The starting design is a nanobody that sits against a helical, largely acidic face of tubulin-specific chaperone A from Agaricales, touching it with all three CDR loops.

Target sequence: MSDDIPSIKRQLKIKTGAVSRLWKEYNMYRKEAEEQKVKVDKMIADAGDEYEIRNAQRILAESEKMIEDTSSRVGKAAVDLREIVVVAKQHPEILDDEEYLKAQEVLQESNL

Starting binder: EVQLVESGGGLVQAGGSLRLSCVASGIDVGRYRMAWYRQPPGNERDWVATIFLSRLEYADSVKGRFTVSRDNAKNTLYLQMNSLEPEDTATYYCWDEIDEIWGQGTLVTVSS

Predicted starting complex, target first:
């Protein structure tokens, strides 16, 4: 059981960073997919070239796959972070620590 | 920590070619929107090329001459520059959009 306070703080920092980064990636892919969808819809409305439309749809599909992949990764990283948060809660001096507070904030922000 | 290290710059005659490298650590270049920028002497940084999943985009001034690519196994981004012109003289930077991090740059000097 890894319950020495320096180790817990280190794990909090690392796992919080992992969740935070994956959450940024998720939002990046969602934004890209939204923008690409608008482009695809306009090309179809303008009766654009069929080959160009199919290529644009393929690019949209790539972003959509990355949204699904990143959503799954956020969930797994959040589980790992919650586990160390449970351990951290057993130590009253950690409850005011900046890494612990950041972990709680990131978990709240990244809740899917 | 995310780091980007560019290399491959140098002195080359007009009409020549160079390949720039950007070695990344702390990120996966295959998942992120990555870009090349350049800063000509005494000027601001100008966008050159972007790679995101299957999407490649180029500034008009370099289309047909420059190719951006990556090697996921080496976690490295490349810029192949052909038919170089004196106007391509600049410090070239790799850019990580999600972290908003620049490399240190690599100088390319194209002589007439």

Every structure and every effect on binding here is a computational judgment from a predicted interface, not a measurement. Residues are numbered sequentially along each chain, not by an antibody scheme.

In the binder's CDR1, R31 forms salt bridges with target E25 and D69, while Y32 lies against target R21 and E25. Binder R33 and R55 both pair with target E32. In CDR2, F52 and L53 supply nonpolar contact and S54 hydrogen-bonds to target E62. CDR3 brings I98 against target K24 and E25, and D99 against target R21. Each candidate is built on, and compared with, the best design so far, called the parent sequence.

The first candidate combines S54H and D99Y. Binder S54 holds target E62 through both backbone and side chain, and binder D99 forms a salt bridge with target R21. Predicted target engagement is reduced relative to the parent sequence, and no reliable pose emerges. Bulky rings may disrupt these polar contacts, but the two substitutions cannot be judged separately.

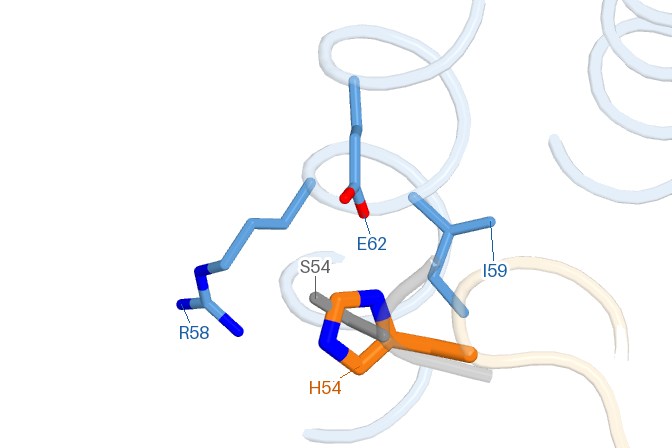
S54H beside target R58, I59 and E62, with the old side chain gray, the new one orange and target residues blue. The close-ups each come from a single predicted structure, whose polar contacts are dashed; the discussion ignores those that don't recur across predictions.

G26E changes a CDR1 glycine that only grazes target R21. Predicted binding stays put, and the parent sequence is kept. The glutamate finds no lasting partner, which suggests that a charge placed loosely near an opposite one adds little.

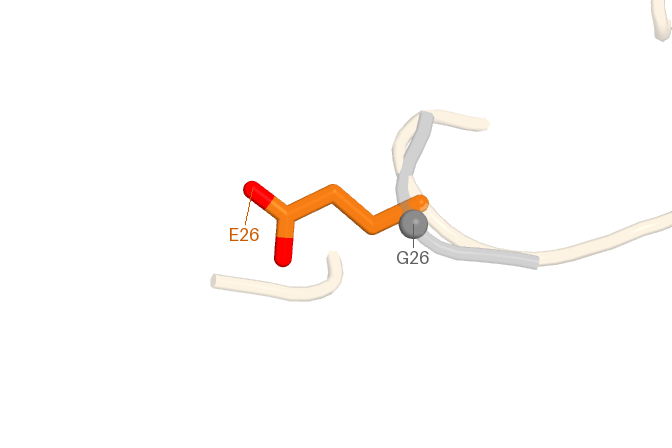
G26E, with no target residue close enough to draw.

R31V and Y32F come next. Besides its salt bridges, binder R31 hydrogen-bonds to target Y29 and T70 and rests against M66 and R73; binder Y32 hydrogen-bonds to target R21 and E25. With both substitutions present, modelled binding appears greatly diminished, and the binder's placement is uncertain. Valine has neither the reach nor the charge of arginine, a likely cost, though the missing tyrosine hydroxyl could also matter.

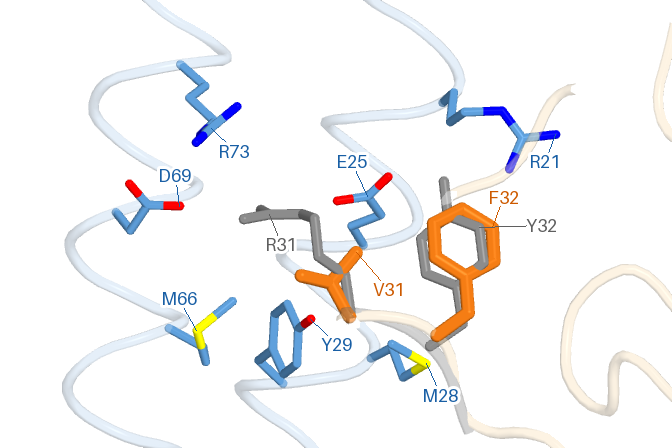
R31V and Y32F laid onto the parent's pose, near target R21, E25, Y29, M66 and D69.

R33N with S54H alters the binder's salt bridge to target E32 and its hydrogen-bonding site at target E62. Think of this pair as a predicted downgrade to binding. There is no dependable pose to inspect, but disturbing the partners of two target glutamates is a plausible cause.

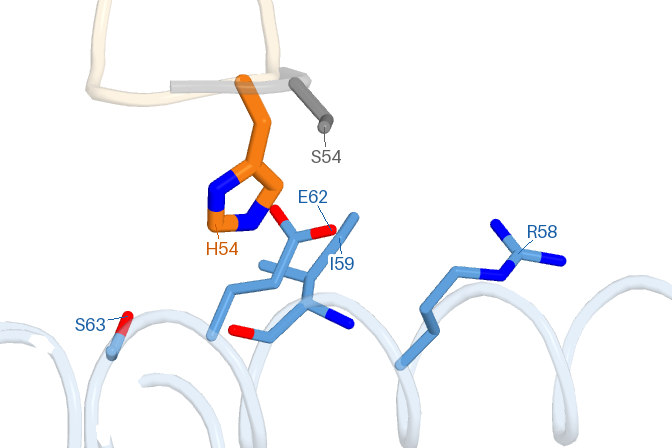
S54H near target R58, I59, E62 and S63.

F52G and R55G replace the binder's ring against target M28, Y29 and E32, and an arginine paired with that same E32. The computed effect on binding is detrimental, with no well-defined complex. Glycines would give up both packing and charge, and may also loosen CDR2.

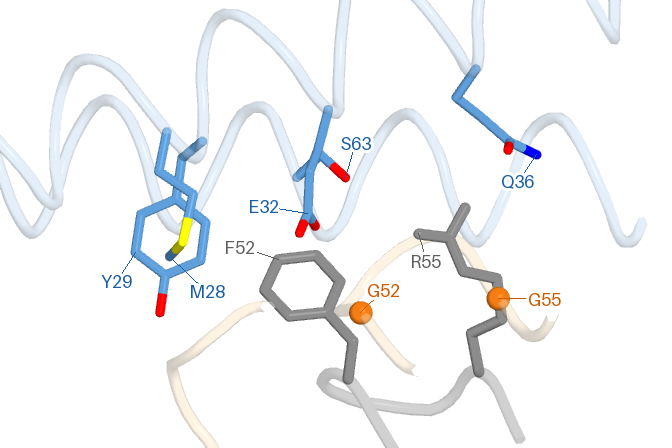
F52G and R55G with target M28, Y29, E32, Q36 and S63.

Y32W and D99L change two binder residues that meet target R21, the tyrosine also touching target E25. Predicted engagement is comparable to that of the parent sequence, which is retained. Binder W32 now lies against target M28 and Y29, while L99 only skims target R21. Binder L53, S54 and R55 gain contacts with target Y29, R58 and I59, respectively. These gains may offset the lost polar bonds.

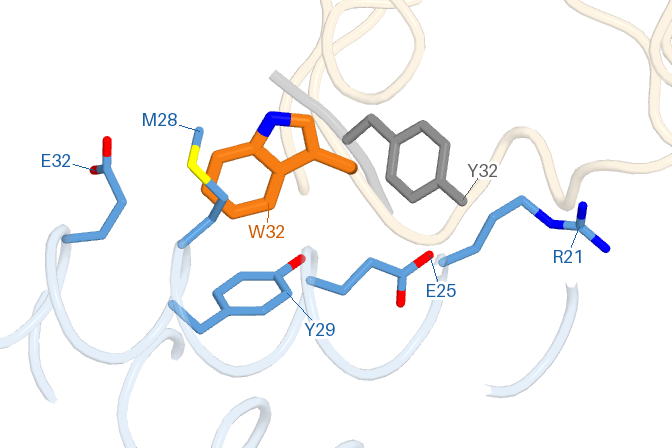
Y32W among target R21, E25, M28, Y29 and E32.

R33Y and D99Q put neutral side chains where the binder forms salt bridges with target E32 and R21. Predicted binding goes down, and the pose is unresolved. Both new residues can hydrogen-bond, but that probably does not make up for the lost charge pairing.

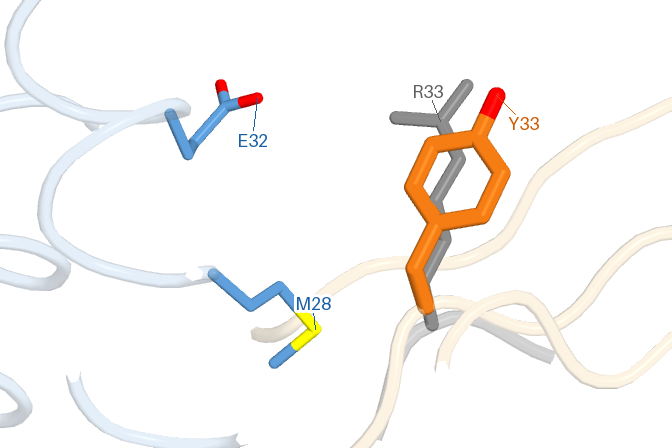
R33Y beside target M28 and E32.

The next candidate carries F52Y and I98L. Binder F52 rests on target M28, Y29 and E32, and binder I98 on target K24 and E25. With these substitutions, modelled binding appears greatly enhanced, and the candidate becomes the parent sequence. Y52 keeps its ring against target Y29 and E32 and adds a hydrogen bond to E32, while L98 extends its packing to target R21. CDR1 also shifts: binder I27 meets target R21, and binder Y32 leaves R21 for target M28. The added hydroxyl probably suits the acidic neighbor, and leucine may fit better along the nonpolar stems of the target's charged side chains. Neither substitution can be credited alone.

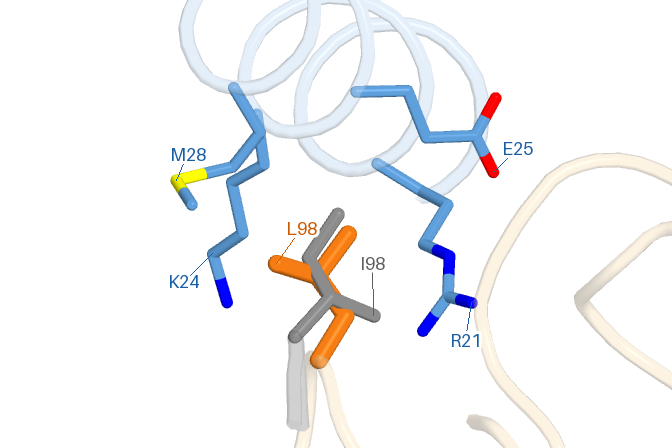
I98L among target R21, K24, E25 and M28.

L53T and L98W replace two binder leucines, the first against target E62 and M66, the second against target R21, K24 and E25. Count this as a large downgrade in expected binding. No trustworthy pose results. Threonine may cover the methionine poorly, tryptophan may be too large for its site, or both.

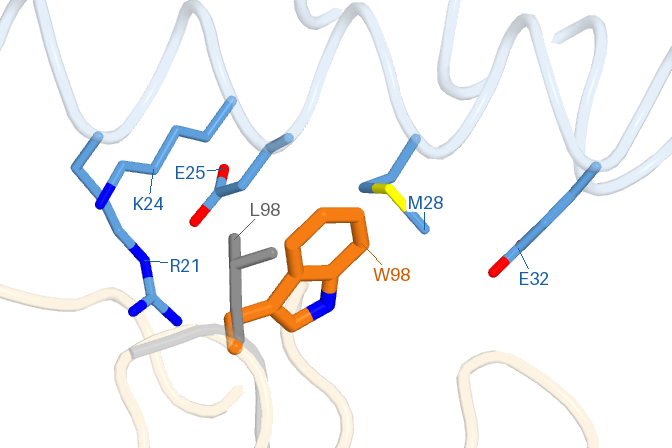
L98W laid onto the parent's pose, with target R21, K24, E25, M28 and E32.

M34I and L56I change binder residues in CDR1 and CDR2 that have no persistent contact with the target. The predicted effect on binding is favorable, and both are carried forward. Neither isoleucine engages the target, although binder L53 gains packing against target Y29. The contacts do not clearly explain the gain; one possibility is that β-branched side chains steady the backbone supporting the loops.

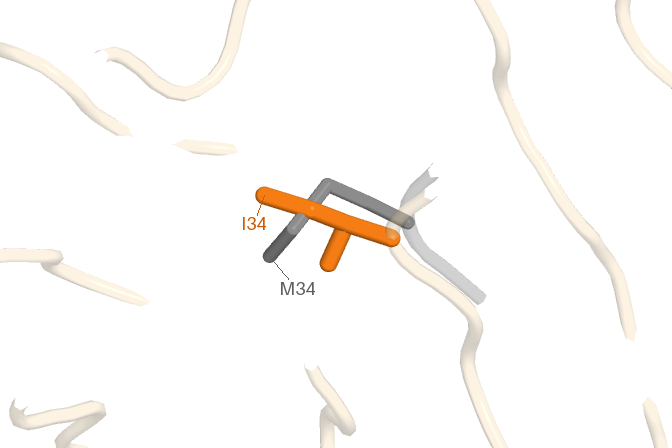
M34I, with no target residue near enough to show.

Y52D and L98G replace the binder's tyrosine at target Y29 and E32 and its leucine at target R21, K24 and E25. Computed engagement is sharply reduced relative to the parent sequence, and the binder has no settled placement. Two packing surfaces disappear, and the aspartate would probably face an acidic residue.

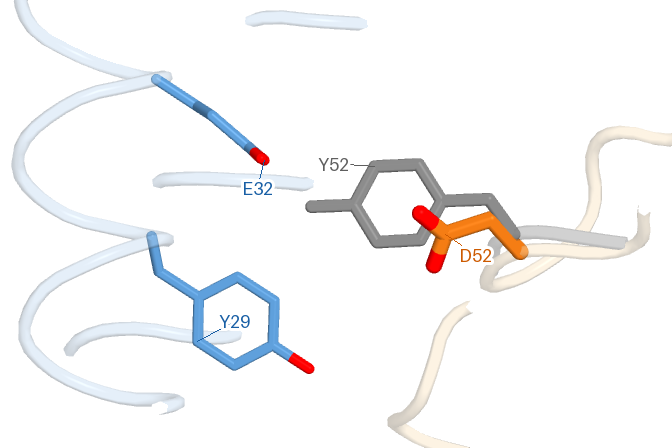
Y52D laid onto the parent's pose, beside target Y29 and E32.

Y52D is then tried alone, again replacing the ring that touches target Y29 and hydrogen-bonds to target E32. Predicted binding goes down steeply, so this substitution is enough for a large loss. Binder D52 sits close to the like charge of target E32. The parent's hydrogen bond from binder Y32 to target E32 is also lost, as is its salt bridge from binder R55 to target E62. Repulsion and lost ring packing likely act together.

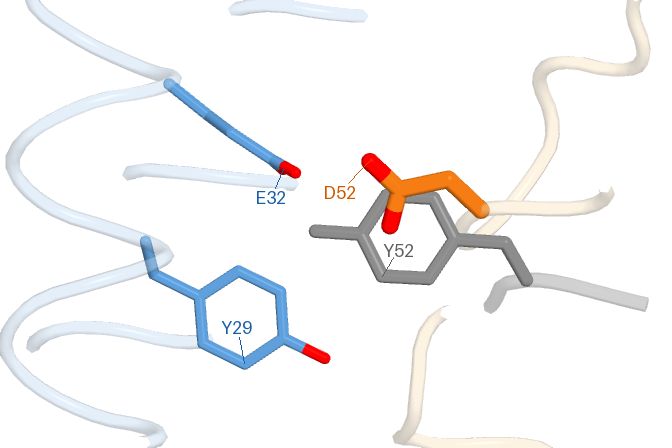
Y52D with target Y29 and E32.

R33T changes only the binder arginine at position 33, which pairs with target E32. In its presence, modelled binding appears diminished. The threonine just brushes target M28 and E32, and neighboring contacts rearrange, with binder I27 leaving target R21 and binder R31 losing its bond to target T70. This position seems to need a long, positive side chain to reach the glutamate.

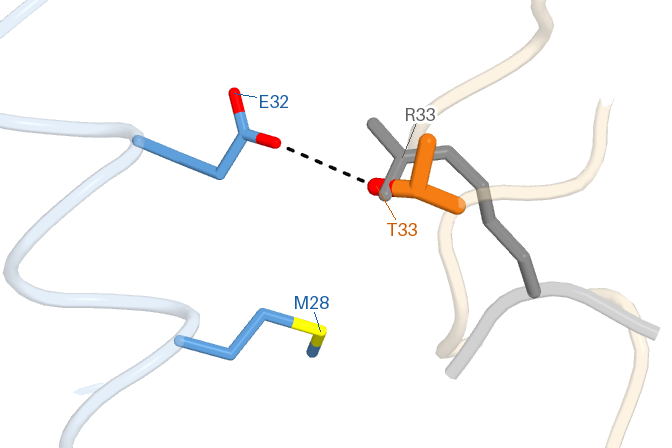
R33T next to target M28 and E32.

S54Y and D99Y replace the binder serine bonded to target E62 and the aspartate that now pairs with both target R21 and K24. Think of them as a major predicted downgrade. The pose is too uncertain to read, but crowding near target E62 and the loss of a counter-charge for the basic patch are both plausible.

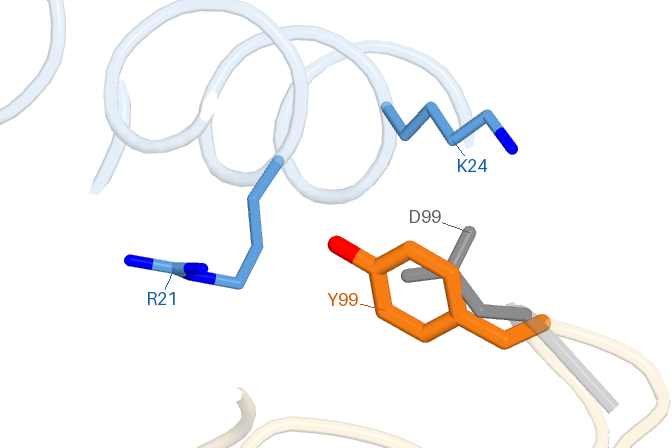
D99Y beside target R21 and K24.

Y52S and S54N alter the binder's contacts with target Y29 and E32 and with target E62, respectively. The expected effect on binding is strongly detrimental, and no convincing pose is found. Serine keeps a hydroxyl at position 52 but lacks the ring that presumably positions it and supplies packing. The asparagine's share is unknown.

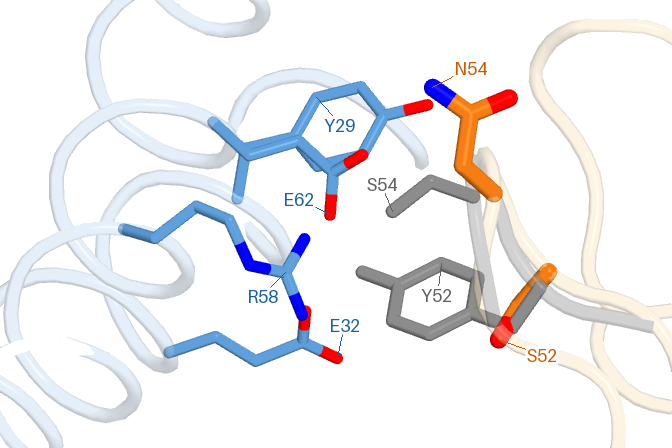
Y52S and S54N laid onto the parent's pose, with target Y29, E32, R58 and E62.

Y52K puts a positive charge in place of the binder ring lying on target Y29 and E32. Predicted engagement is reduced relative to the parent sequence. The lysine touches target Y29 and forms a salt bridge with E32, yet binder S54 loses its hydrogen bonds to target E62. A flexible chain may seat CDR2 less well than a ring does, even when its charge is complementary.

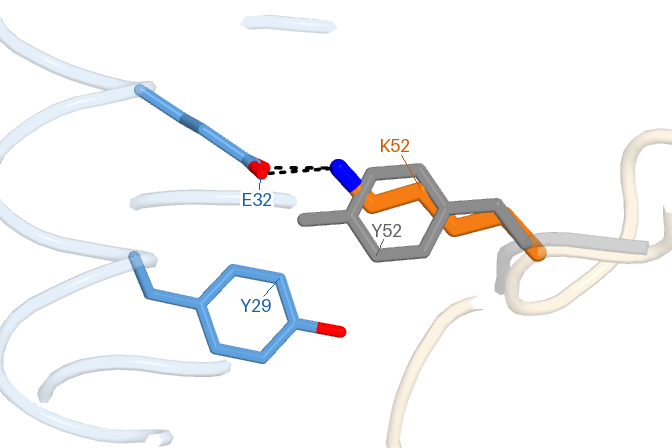
Y52K beside target Y29 and E32.

Y32G removes a binder side chain that, in the current parent, lies on target M28 and hydrogen-bonds to target E32. Predicted binding goes up, and this candidate becomes the parent sequence. The G32 backbone hydrogen-bonds to target Y29, taking over from binder R31. Binder R33 and Y52 now pack against target M28, and R31 against target M66. Binder Y52 gives up its hydrogen bond to target E32, and R55 its salt bridge to target E62. Removing the ring may let its neighbors settle more closely onto the helices.

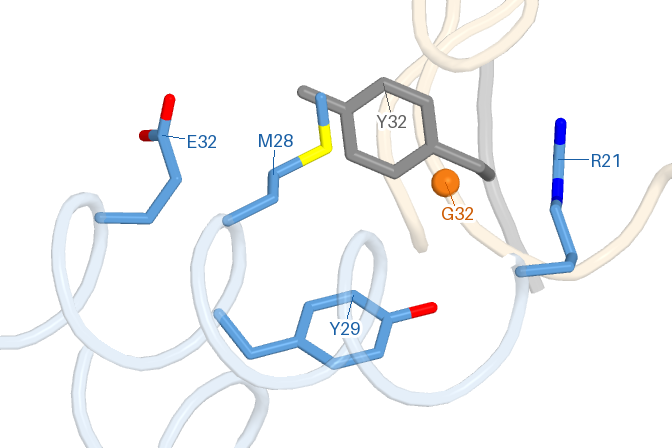
Y32G among target R21, M28, Y29 and E32.

Y52W is next paired with D99Y. Binder Y52 now contacts target M28, Y29 and E32 and hydrogen-bonds to target S63, while D99 bridges target R21 and K24. With this pair, modelled binding appears greatly diminished. W52 packs only against target E32, and Y99 trades the salt bridges for packing on target R21 and a hydrogen bond to its backbone. Binder G32 also loses its bond to target Y29. An oversized ring and the lost charge could each contribute.

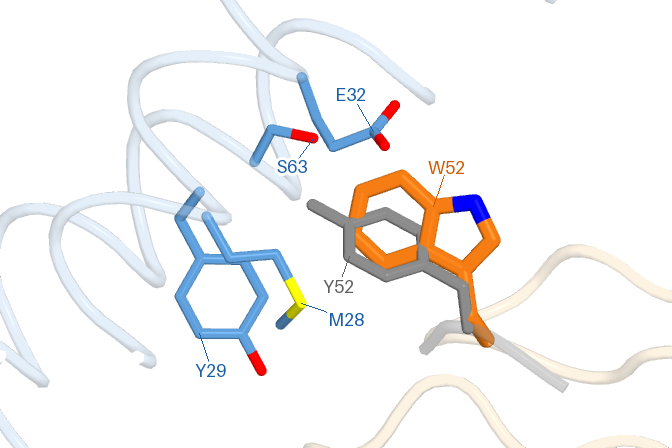
Y52W with target M28, Y29, E32 and S63.

Y52R alone replaces the same tyrosine among target M28, Y29, E32 and S63. Regard it as a large downgrade in predicted binding. The arginine makes only glancing contact with target E32, and added packing between binder D99 and target R21 evidently does not compensate. Together with the lysine result, this suggests that the site depends more on a well-fitting ring than on positive charge.

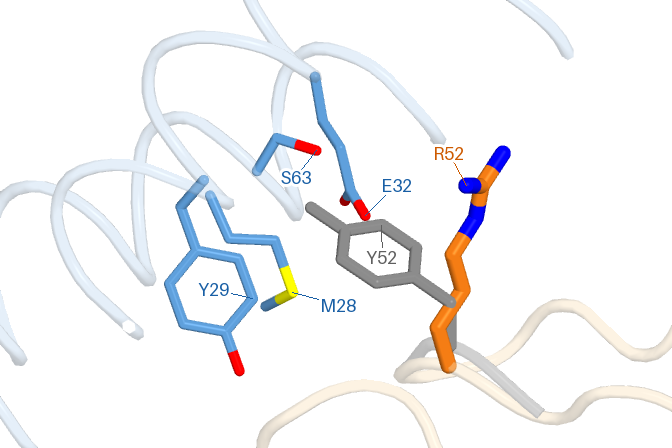
Y52R with target M28, Y29, E32 and S63.

The best design overall carries Y32G, M34I, F52Y, L56I and I98L. It is predicted to bind far better than the starting design, and its interface is modelled with confidence.

Final binder: EVQLVESGGGLVQAGGSLRLSCVASGIDVGRGRIAWYRQPPGNERDWVATIYLSRIEYADSVKGRFTVSRDNAKNTLYLQMNSLEPEDTATYYCWDELDEIWGQGTLVTVSS

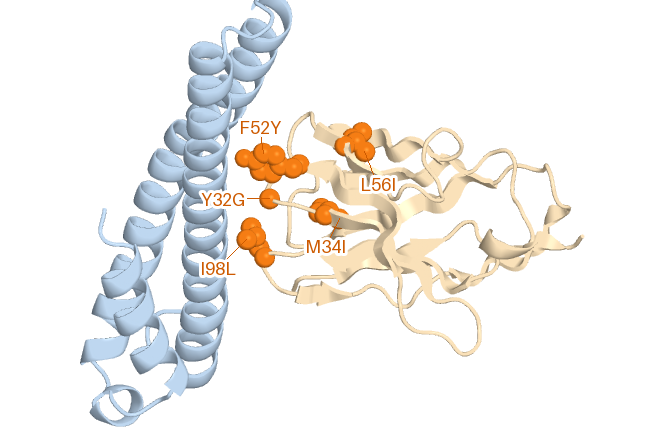
The final complex, with the target pale blue, the binder pale orange and side chains that differ from the start as orange spheres.

For this target, the predictions favor a binder that packs closely around target M28 and Y29 and matches the charges on either side. Binder position 52 does best with tyrosine, which covers that patch and hydrogen-bonds to target S63. Leucines suit position 53, against target Y29, E62 and M66, and position 98, against target R21, K24, E25 and M28. Glycine is favored at 32, where the backbone makes the contact, and the isoleucines at 34 and 56 help as a pair without steadily touching the target.

Around that center, the predictions favor keeping binder R31 for target E25 and D69, R33 for target E32, a small hydrogen-bonding serine at 54 for target E62, and D99, joined by D96, for the basic patch around target R21. Of these, only R33 is tested alone, and D99 can be lost without net cost when leucine replaces it alongside Y32W. The predictions argue most clearly against a charge of either sign at 52 and against losing the arginine at 33. On the weaker evidence of paired substitutions, they also disfavor very small or oversized residues at 52 and 98, and aromatic rings at 54 and 99.